Side-chain swaps in a minibinder against a Roadblock/LAMTOR2 domain protein

A tyrosine set among arginines in a surface loop is the most distinctive residue of this site on a Roadblock/LAMTOR2 domain-containing protein from Nitrososphaerota. Nearby helices add a tryptophan and a phenylalanine. Structures and outcomes here are computed rather than measured, each effect reflecting how a modelled interface is rated.

The target sequence: MSSDPSDRWREAADSYSKACKGIMAMSQSIRYVGVLNRYGRTVAGFIRPGTRPMLNREQAKNEFFVLSTILRLSADTEGAIGKLEHILVRHEKIKMALIPMGNVACMITIDGEEPQYMQIVRDVKAHLNKISF

The starting binder, of 94 residues: MSFDLSPNPKKGEATLTVGKVRITAPVIKRESDREIPEGEYGKVFDLFLDAVEKKNPVRTLSDLEKTLEKLIGEKVKVEFDGTEYEVSVEKAEQ

Modelled complex:
């Protein structure tokens, strides 16, 4: 119903923040949740209180940019192999998932010792599908 | 490296800093005391970057910085939702 682009962006930004808070509540193993624009800049995001980031600010910015680039490039092959559903990067100490949601993407990081990290990713995807539109 | 989008409501503009490059556009309209979320003014910069990347695909922020350095001194027009914005590309102060 909003006709003004500024109003549409305000409503989207508020919606993103609400979604992030809901996702953070889904598991204590989720360390960070954010919504990234096409170039990996955070438009909404939360770090679990008491969590110390493992990447410094510059490392995180470049990592988000790189993963967002993979998502952007996936559009070139979408016709042949379908849409990219998520990117999962598994490190010993941390799991990272980038999940497309229209023009933006949700980034979550999960404690490396969480055995149910794929179920968390599936639950987050289901949650995001209910919020889109 | 810097990769930050900062609003300047007093000038009615926002600036995206990519390392040594500053990209500025007159995208801010402010009529309240509310904090302005990036999504309200950031789209013009994403469209600008889309055009840059289409011409020169980049994989890292360093690649983006190098590509943008070639545009220093230029002004580029970007259209968003029926409005044309003039994006200025300048060397960032050190």

At the outset, the binder's first helix runs from target W9 to the loop bearing N37, R38, Y39 and R41, while its first strand and second helix meet target K61 and F65. Each variant is made from, and compared with, the best design so far, called the incumbent. All swaps are in the binder.

1. P37I with E53R is predicted to impair binding severely. In the incumbent, loop residue P37 rests on target A13, while E53 in the first helix lies against target Y39 and pairs with R72. The variant has no reliable pose. Losing either the proline's rigidity or the salt bridge could be responsible.

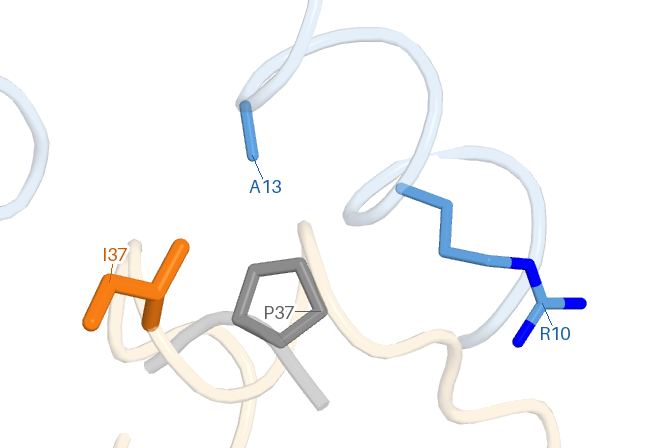
P37I near target R10 and A13, overlaid on the earlier pose, with the old side chain gray, the new one orange and target residues blue. The close-ups each come from a single predicted structure, whose polar contacts are dashed; the discussion ignores those that don't recur across predictions.

2. The combination of F3W, P37W and D46Q ranks far lower. Binder F3, on the first strand, sits among target Y39, R41 and F65, and D46, on the first helix, bonds to target N37 and R41. Two bulky indoles and a lost negative charge are all plausible burdens, but the complex is too uncertain to distinguish them.

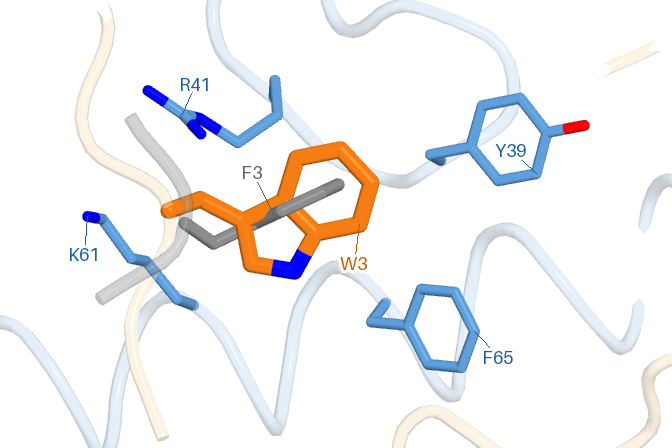
F3W among target Y39, R41, K61 and F65.

3. R34E leaves the ranking essentially unchanged and is not kept. Neither side chain at this loop position holds a steady contact with the target, which may explain why charge reversal is tolerated. Binder D46 gains packing against target Y39, without evident benefit.

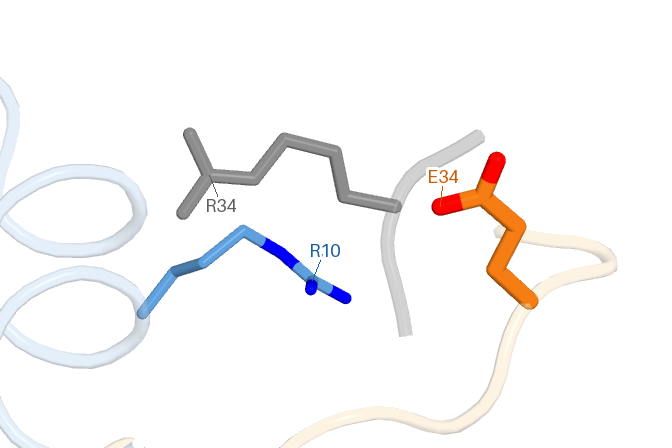
R34E near target R10, with the old binder overlaid on the new pose.

4. L61F is expected to hurt. The leucine, in the second helix, nestles among target K61, N62 and F65 and makes a backbone hydrogen bond with N62. Phenylalanine yields no dependable placement, suggesting that a larger, flat ring fits this space poorly despite being hydrophobic.

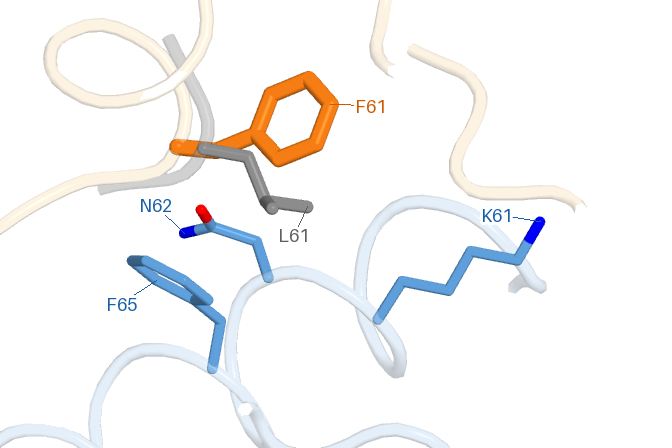
L61F overlaid on the earlier pose, beside target K61, N62 and F65.

5. L49M is predicted to weaken binding greatly. L49, in the first helix, meets target Y39 through both packing and a backbone hydrogen bond. With methionine the binder's position becomes uncertain, perhaps because a flexible, unbranched chain supports the tyrosine ring less well.

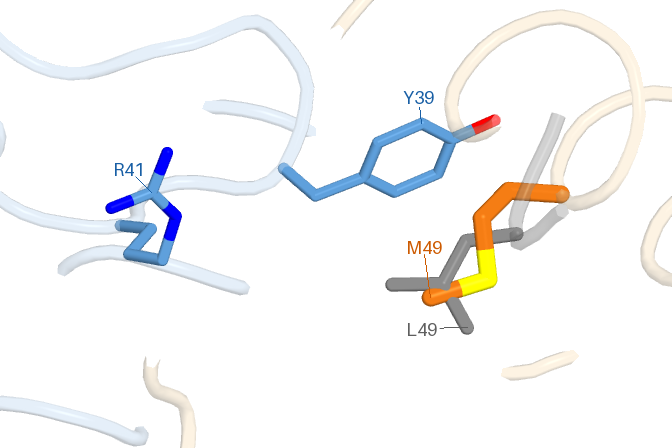
L49M beside target Y39 and R41.

6. Together, M1R, F3K and G39M rank lower. The incumbent has backbone hydrogen bonds from M1 to target E58 and from G39 to target W9, along with the aromatic packing of F3. No trustworthy pose emerges. Placing lysine near target R41 and K61 may be unfavorable, although its effect is not isolated.

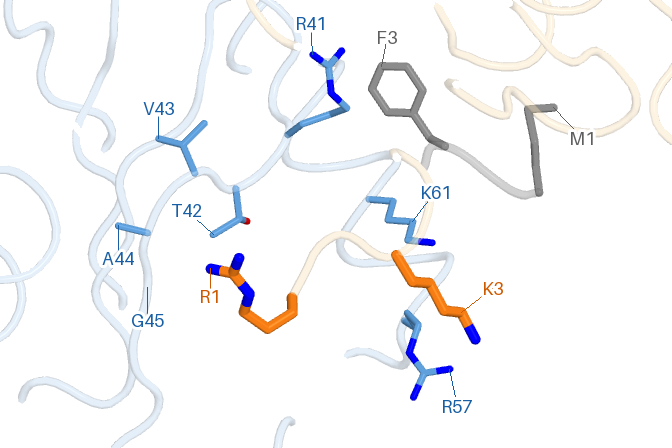
F3K and M1R overlaid on the earlier pose, near target R41, V43, R57 and K61.

7. M1L alone is predicted to impair binding. The terminal methionine's contact with target E58 is a backbone hydrogen bond, which leucine could in principle retain. The variant nevertheless lacks a reliable pose, and the contacts do not explain why.

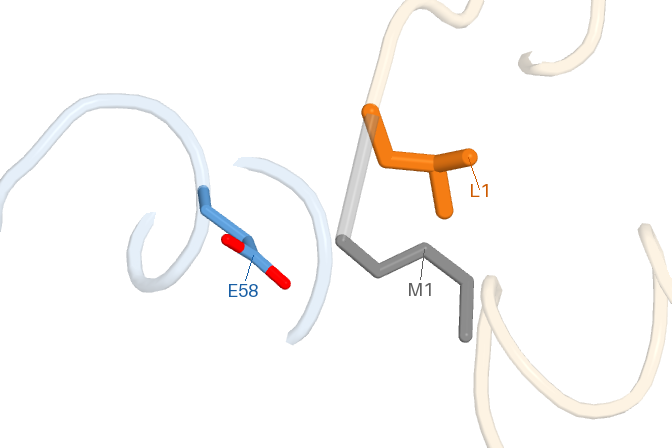
M1L beside target E58.

8. F3Y is predicted to strengthen binding, and the variant becomes the incumbent. The ring still lies against target R41 and F65, but the residue now hydrogen-bonds to R41 and the backbone of Y39, and makes a backbone hydrogen bond with K61. The added hydroxyl probably satisfies polar groups at the edge of the aromatic patch. Elsewhere, binder D4 gains a salt bridge with target R57 and D46 packs against target Y39, while L49 loses its backbone bond to that tyrosine.

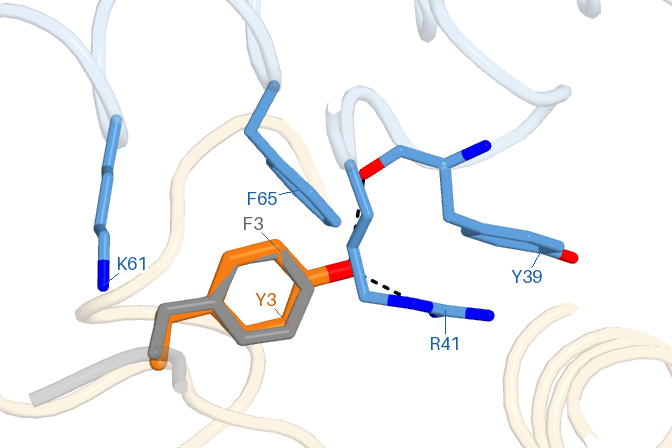
F3Y among target Y39, R41, K61 and F65.

9. L5F, R34K and D46E are together expected to hurt. On the first strand, F5 makes fuller contact with target R41, but K34 lacks the salt bridge that R34 forms with target D7 in this incumbent. E46 touches target N37, giving up the aspartate's packing on Y39 and pairing with R41, and binder D50 also stops packing on Y39. The longer acid may misplace its charge, though the swaps cannot be separated.

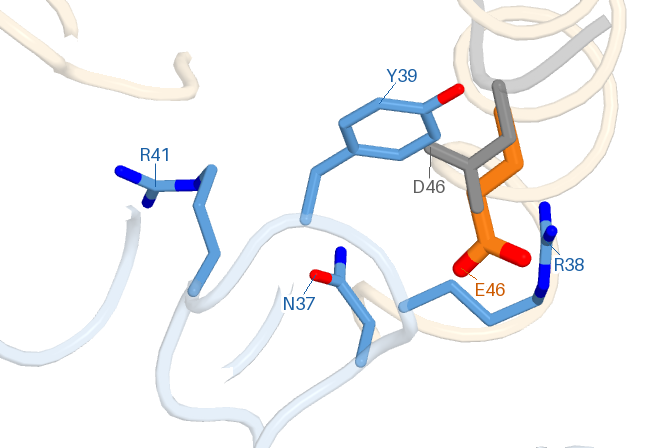
D46E beside target N37, R38, Y39 and R41.

10. With M1Q and Y3I, the design ranks far lower. Isoleucine has neither the ring that Y3 lays against target R41 and F65 nor a hydroxyl to reach the Y39 backbone. The binder cannot be placed with confidence. Replacing M1, beside target E58, may also contribute, as variant 7 suggests.

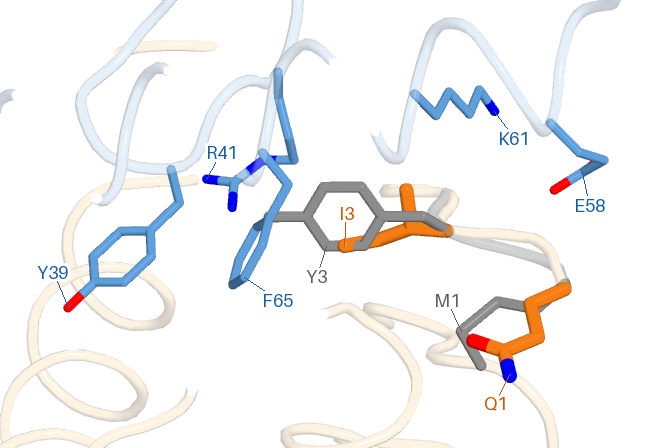
Y3I and M1Q overlaid on the earlier pose, with target Y39, R41, E58, K61 and F65.

11. E35W, E40F and D46Q are predicted to weaken binding sharply. In the incumbent, loop residue E35 has a backbone hydrogen bond with target R10, E40 in the first helix rests on target S6 and W9, and D46 pairs with target R41. The variant finds no settled pose, possibly because removing three acids suits an arginine-rich surface poorly.

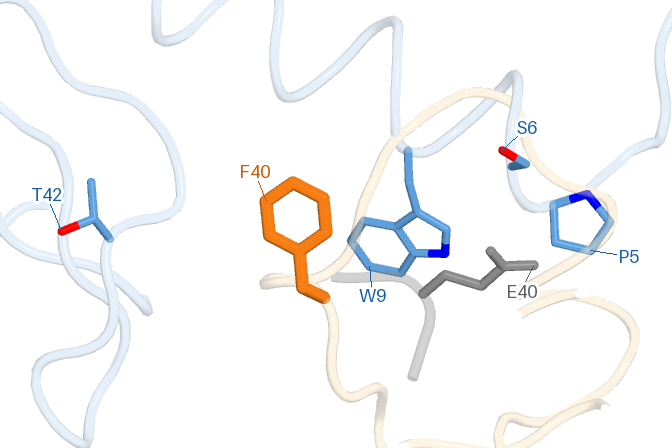
E40F overlaid on the earlier pose, near target P5, S6, W9 and T42.

12. Pairing Y3F with E53F is expected to hurt considerably. Binder position 3 keeps aromatic packing but loses its hydrogen bonds, while F53 trades the salt bridge with target R72 for packing against Y39, F65 and R72. The binder shifts, its E40 and K43 leaving target W9 and its D4 leaving target R57. New local packing may thus come at the expense of distant contacts.

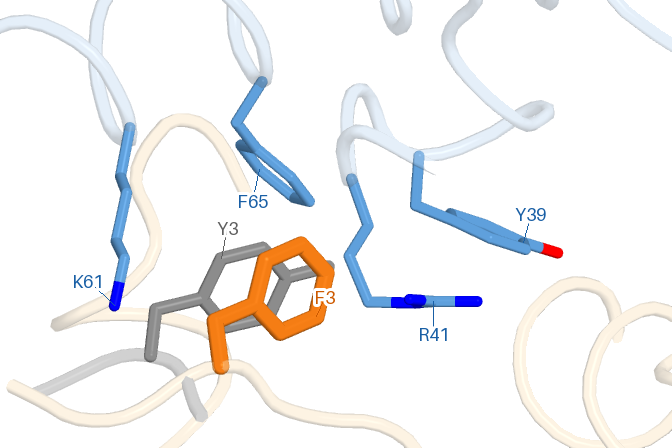
Y3F among target Y39, R41, K61 and F65.

13. N56H with R59V ranks higher, and both loop swaps are carried forward. Position 56 has no steady target contact before or after, and position 59 only grazes target F65, V66 and T69 in either form. Binder D4 even loses its bridge to target R57, and K43 its contact with target W9. The contacts do not account for the gain, though shedding positive charge near a basic site might help.

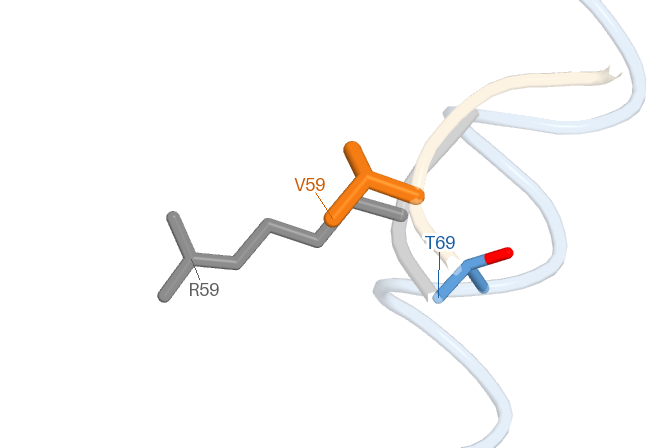
R59V near target T69.

14. E40V makes no appreciable difference to predicted binding, so the incumbent stands. Valine leans on target W9, where the glutamate at this stage has no stable contact. Further bonds appear, including those from binder Y3 and G42 to target R41, showing that added contacts need not raise the ranking.

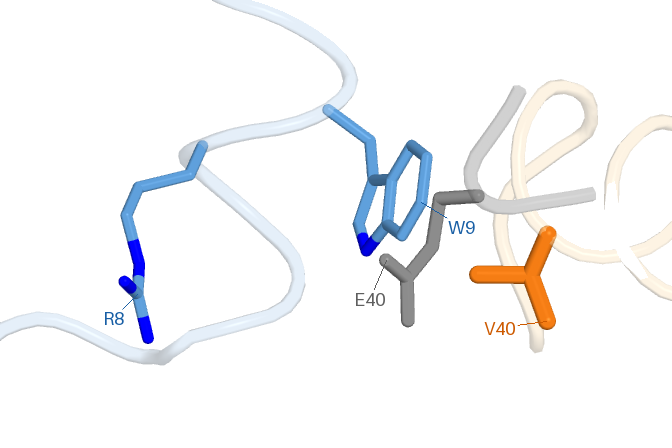
E40V beside target R8 and W9.

15. Y3F, V59L and K77E together are predicted to impair binding greatly. L59 settles against target V66 and T69, and position 77, on the fourth strand, stays out of contact. F3 loses the hydrogen bond to the target Y39 backbone, binder D46 its bond to target N37, and binder D50 its packing on Y39. This fits a role for the tyrosine hydroxyl without assigning it the whole loss.

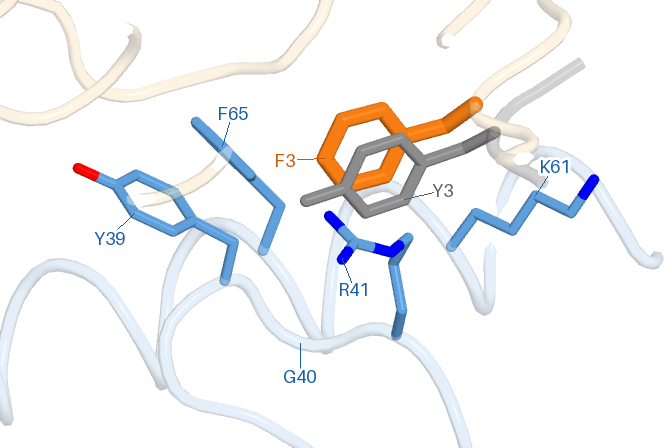
Y3F with target Y39, G40, R41, K61 and F65.

16. R34E, K43Y and E53V are predicted to improve binding, and all pass into the incumbent. In the first helix, Y43 lies against target W9, which the lysine no longer steadily touches. V53 packs against target Y39, replacing the glutamate's hydrogen bond to it and salt bridge with R72. E34 only brushes target R10. Since R34E alone is neutral in variant 3, better packing on the two aromatics is the likelier cause, although binder D4 also regains target R57 and L5 meets target R41.

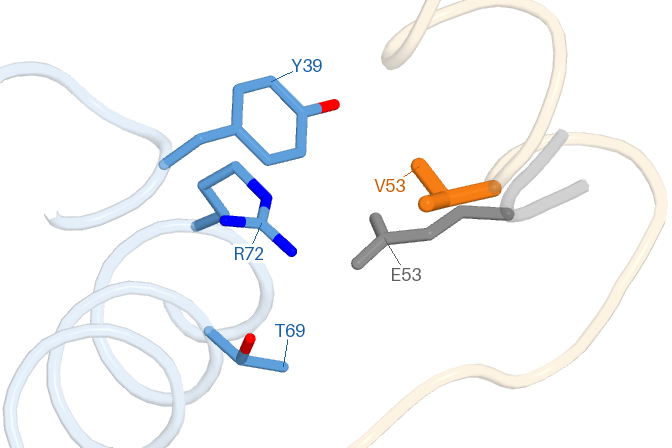
E53V beside target Y39, T69 and R72.

17. The variant carrying E35Q and T60F ranks lower. Loop position 35 has no lasting contact in either form, while F60 presses on target V66, which the threonine only skims. Binder E38 moves its packing from target V43 to R41, and G39 gains a backbone bond with target W9. These changes offer no clear explanation.

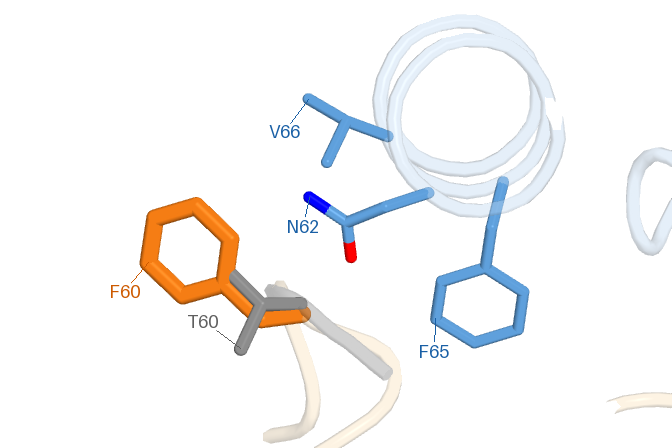
T60F near target N62, F65 and V66.

18. L16W, P37N and V58M are expected to hurt badly. In the incumbent, L16 on the second strand scarcely reaches target R41, while loop residues P37 and V58 cover target W9 and R10, and F65, respectively. No credible pose remains. Added bulk or a loosened loop could each disturb the fit.

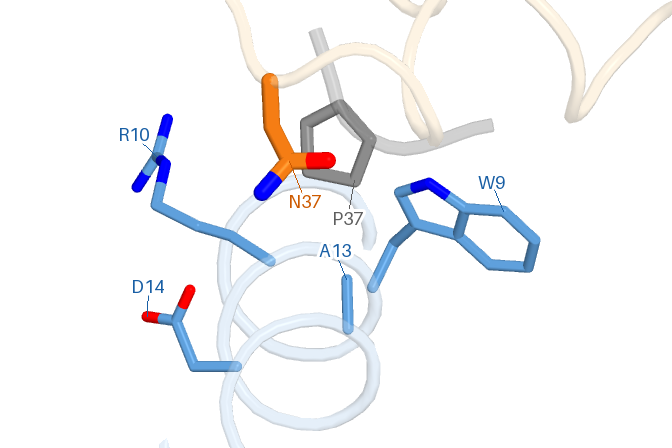
P37N near target W9, R10, A13 and D14.

19. L61Q is predicted to weaken binding severely. A polar amide replaces the leucine lodged among target K61, N62 and F65, and the binder's placement becomes unreliable. Taken with variant 4, this suggests that the position needs both hydrophobicity and a leucine-like shape.

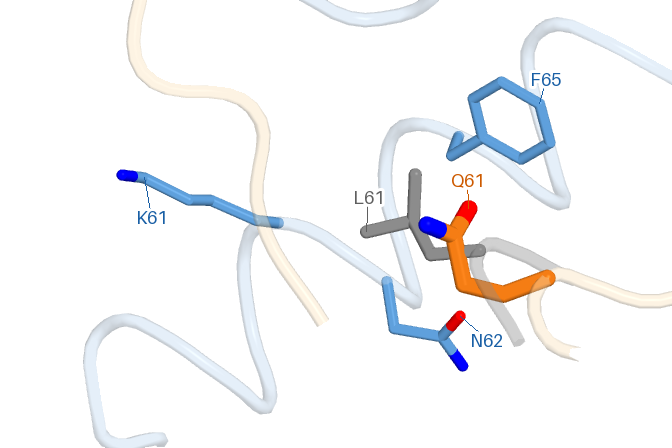
L61Q overlaid on the earlier pose, beside target K61, N62 and F65.

The best design overall is variant 16, which carries F3Y, R34E, K43Y, E53V, N56H and R59V. It ranks far higher than the start, and its interface is predicted with confidence.

Its sequence: MSYDLSPNPKKGEATLTVGKVRITAPVIKRESDEEIPEGEYGYVFDLFLDAVVKKHPVVTLSDLEKTLEKLIGEKVKVEFDGTEYEVSVEKAEQ

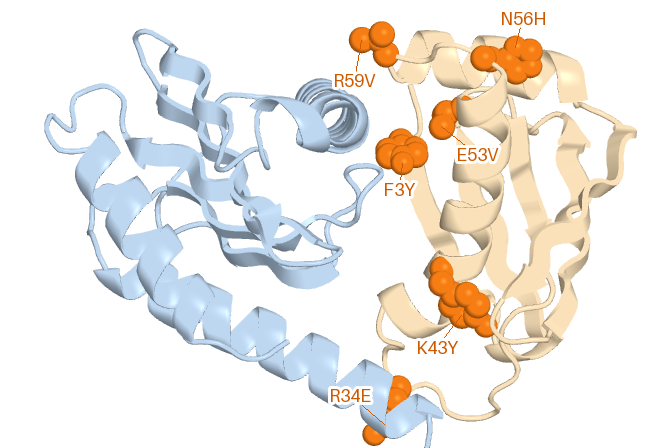
The final complex, with the target pale blue, the binder pale orange and side chains that differ from the start as orange spheres.

The predictions favor a binder that covers the site's three aromatic residues and offers acids to the basic residues around them. Tyrosine at binder position 3 has the clearest support, packing against target R41, K61 and F65 while bonding to the Y39 backbone. Leucine is preferred at position 49, against target Y39, and at position 61, which joins binder V58 and L64 around target F65. Binder P37 and Y43 cover target W9, and V53 adds a small nonpolar contact with target Y39, although these positions are tested only in combination.

Among polar contacts, the favored design pairs binder D46 and E38 with target R41, D50 with target R38, and D4 with target R57 and K61. The predictions argue against reshaping either key leucine, making position 61 polar, dropping the Y3 hydroxyl or replacing M1. More tentatively, they discourage replacing P37 or D46 and adding bulky rings merely to gain contact.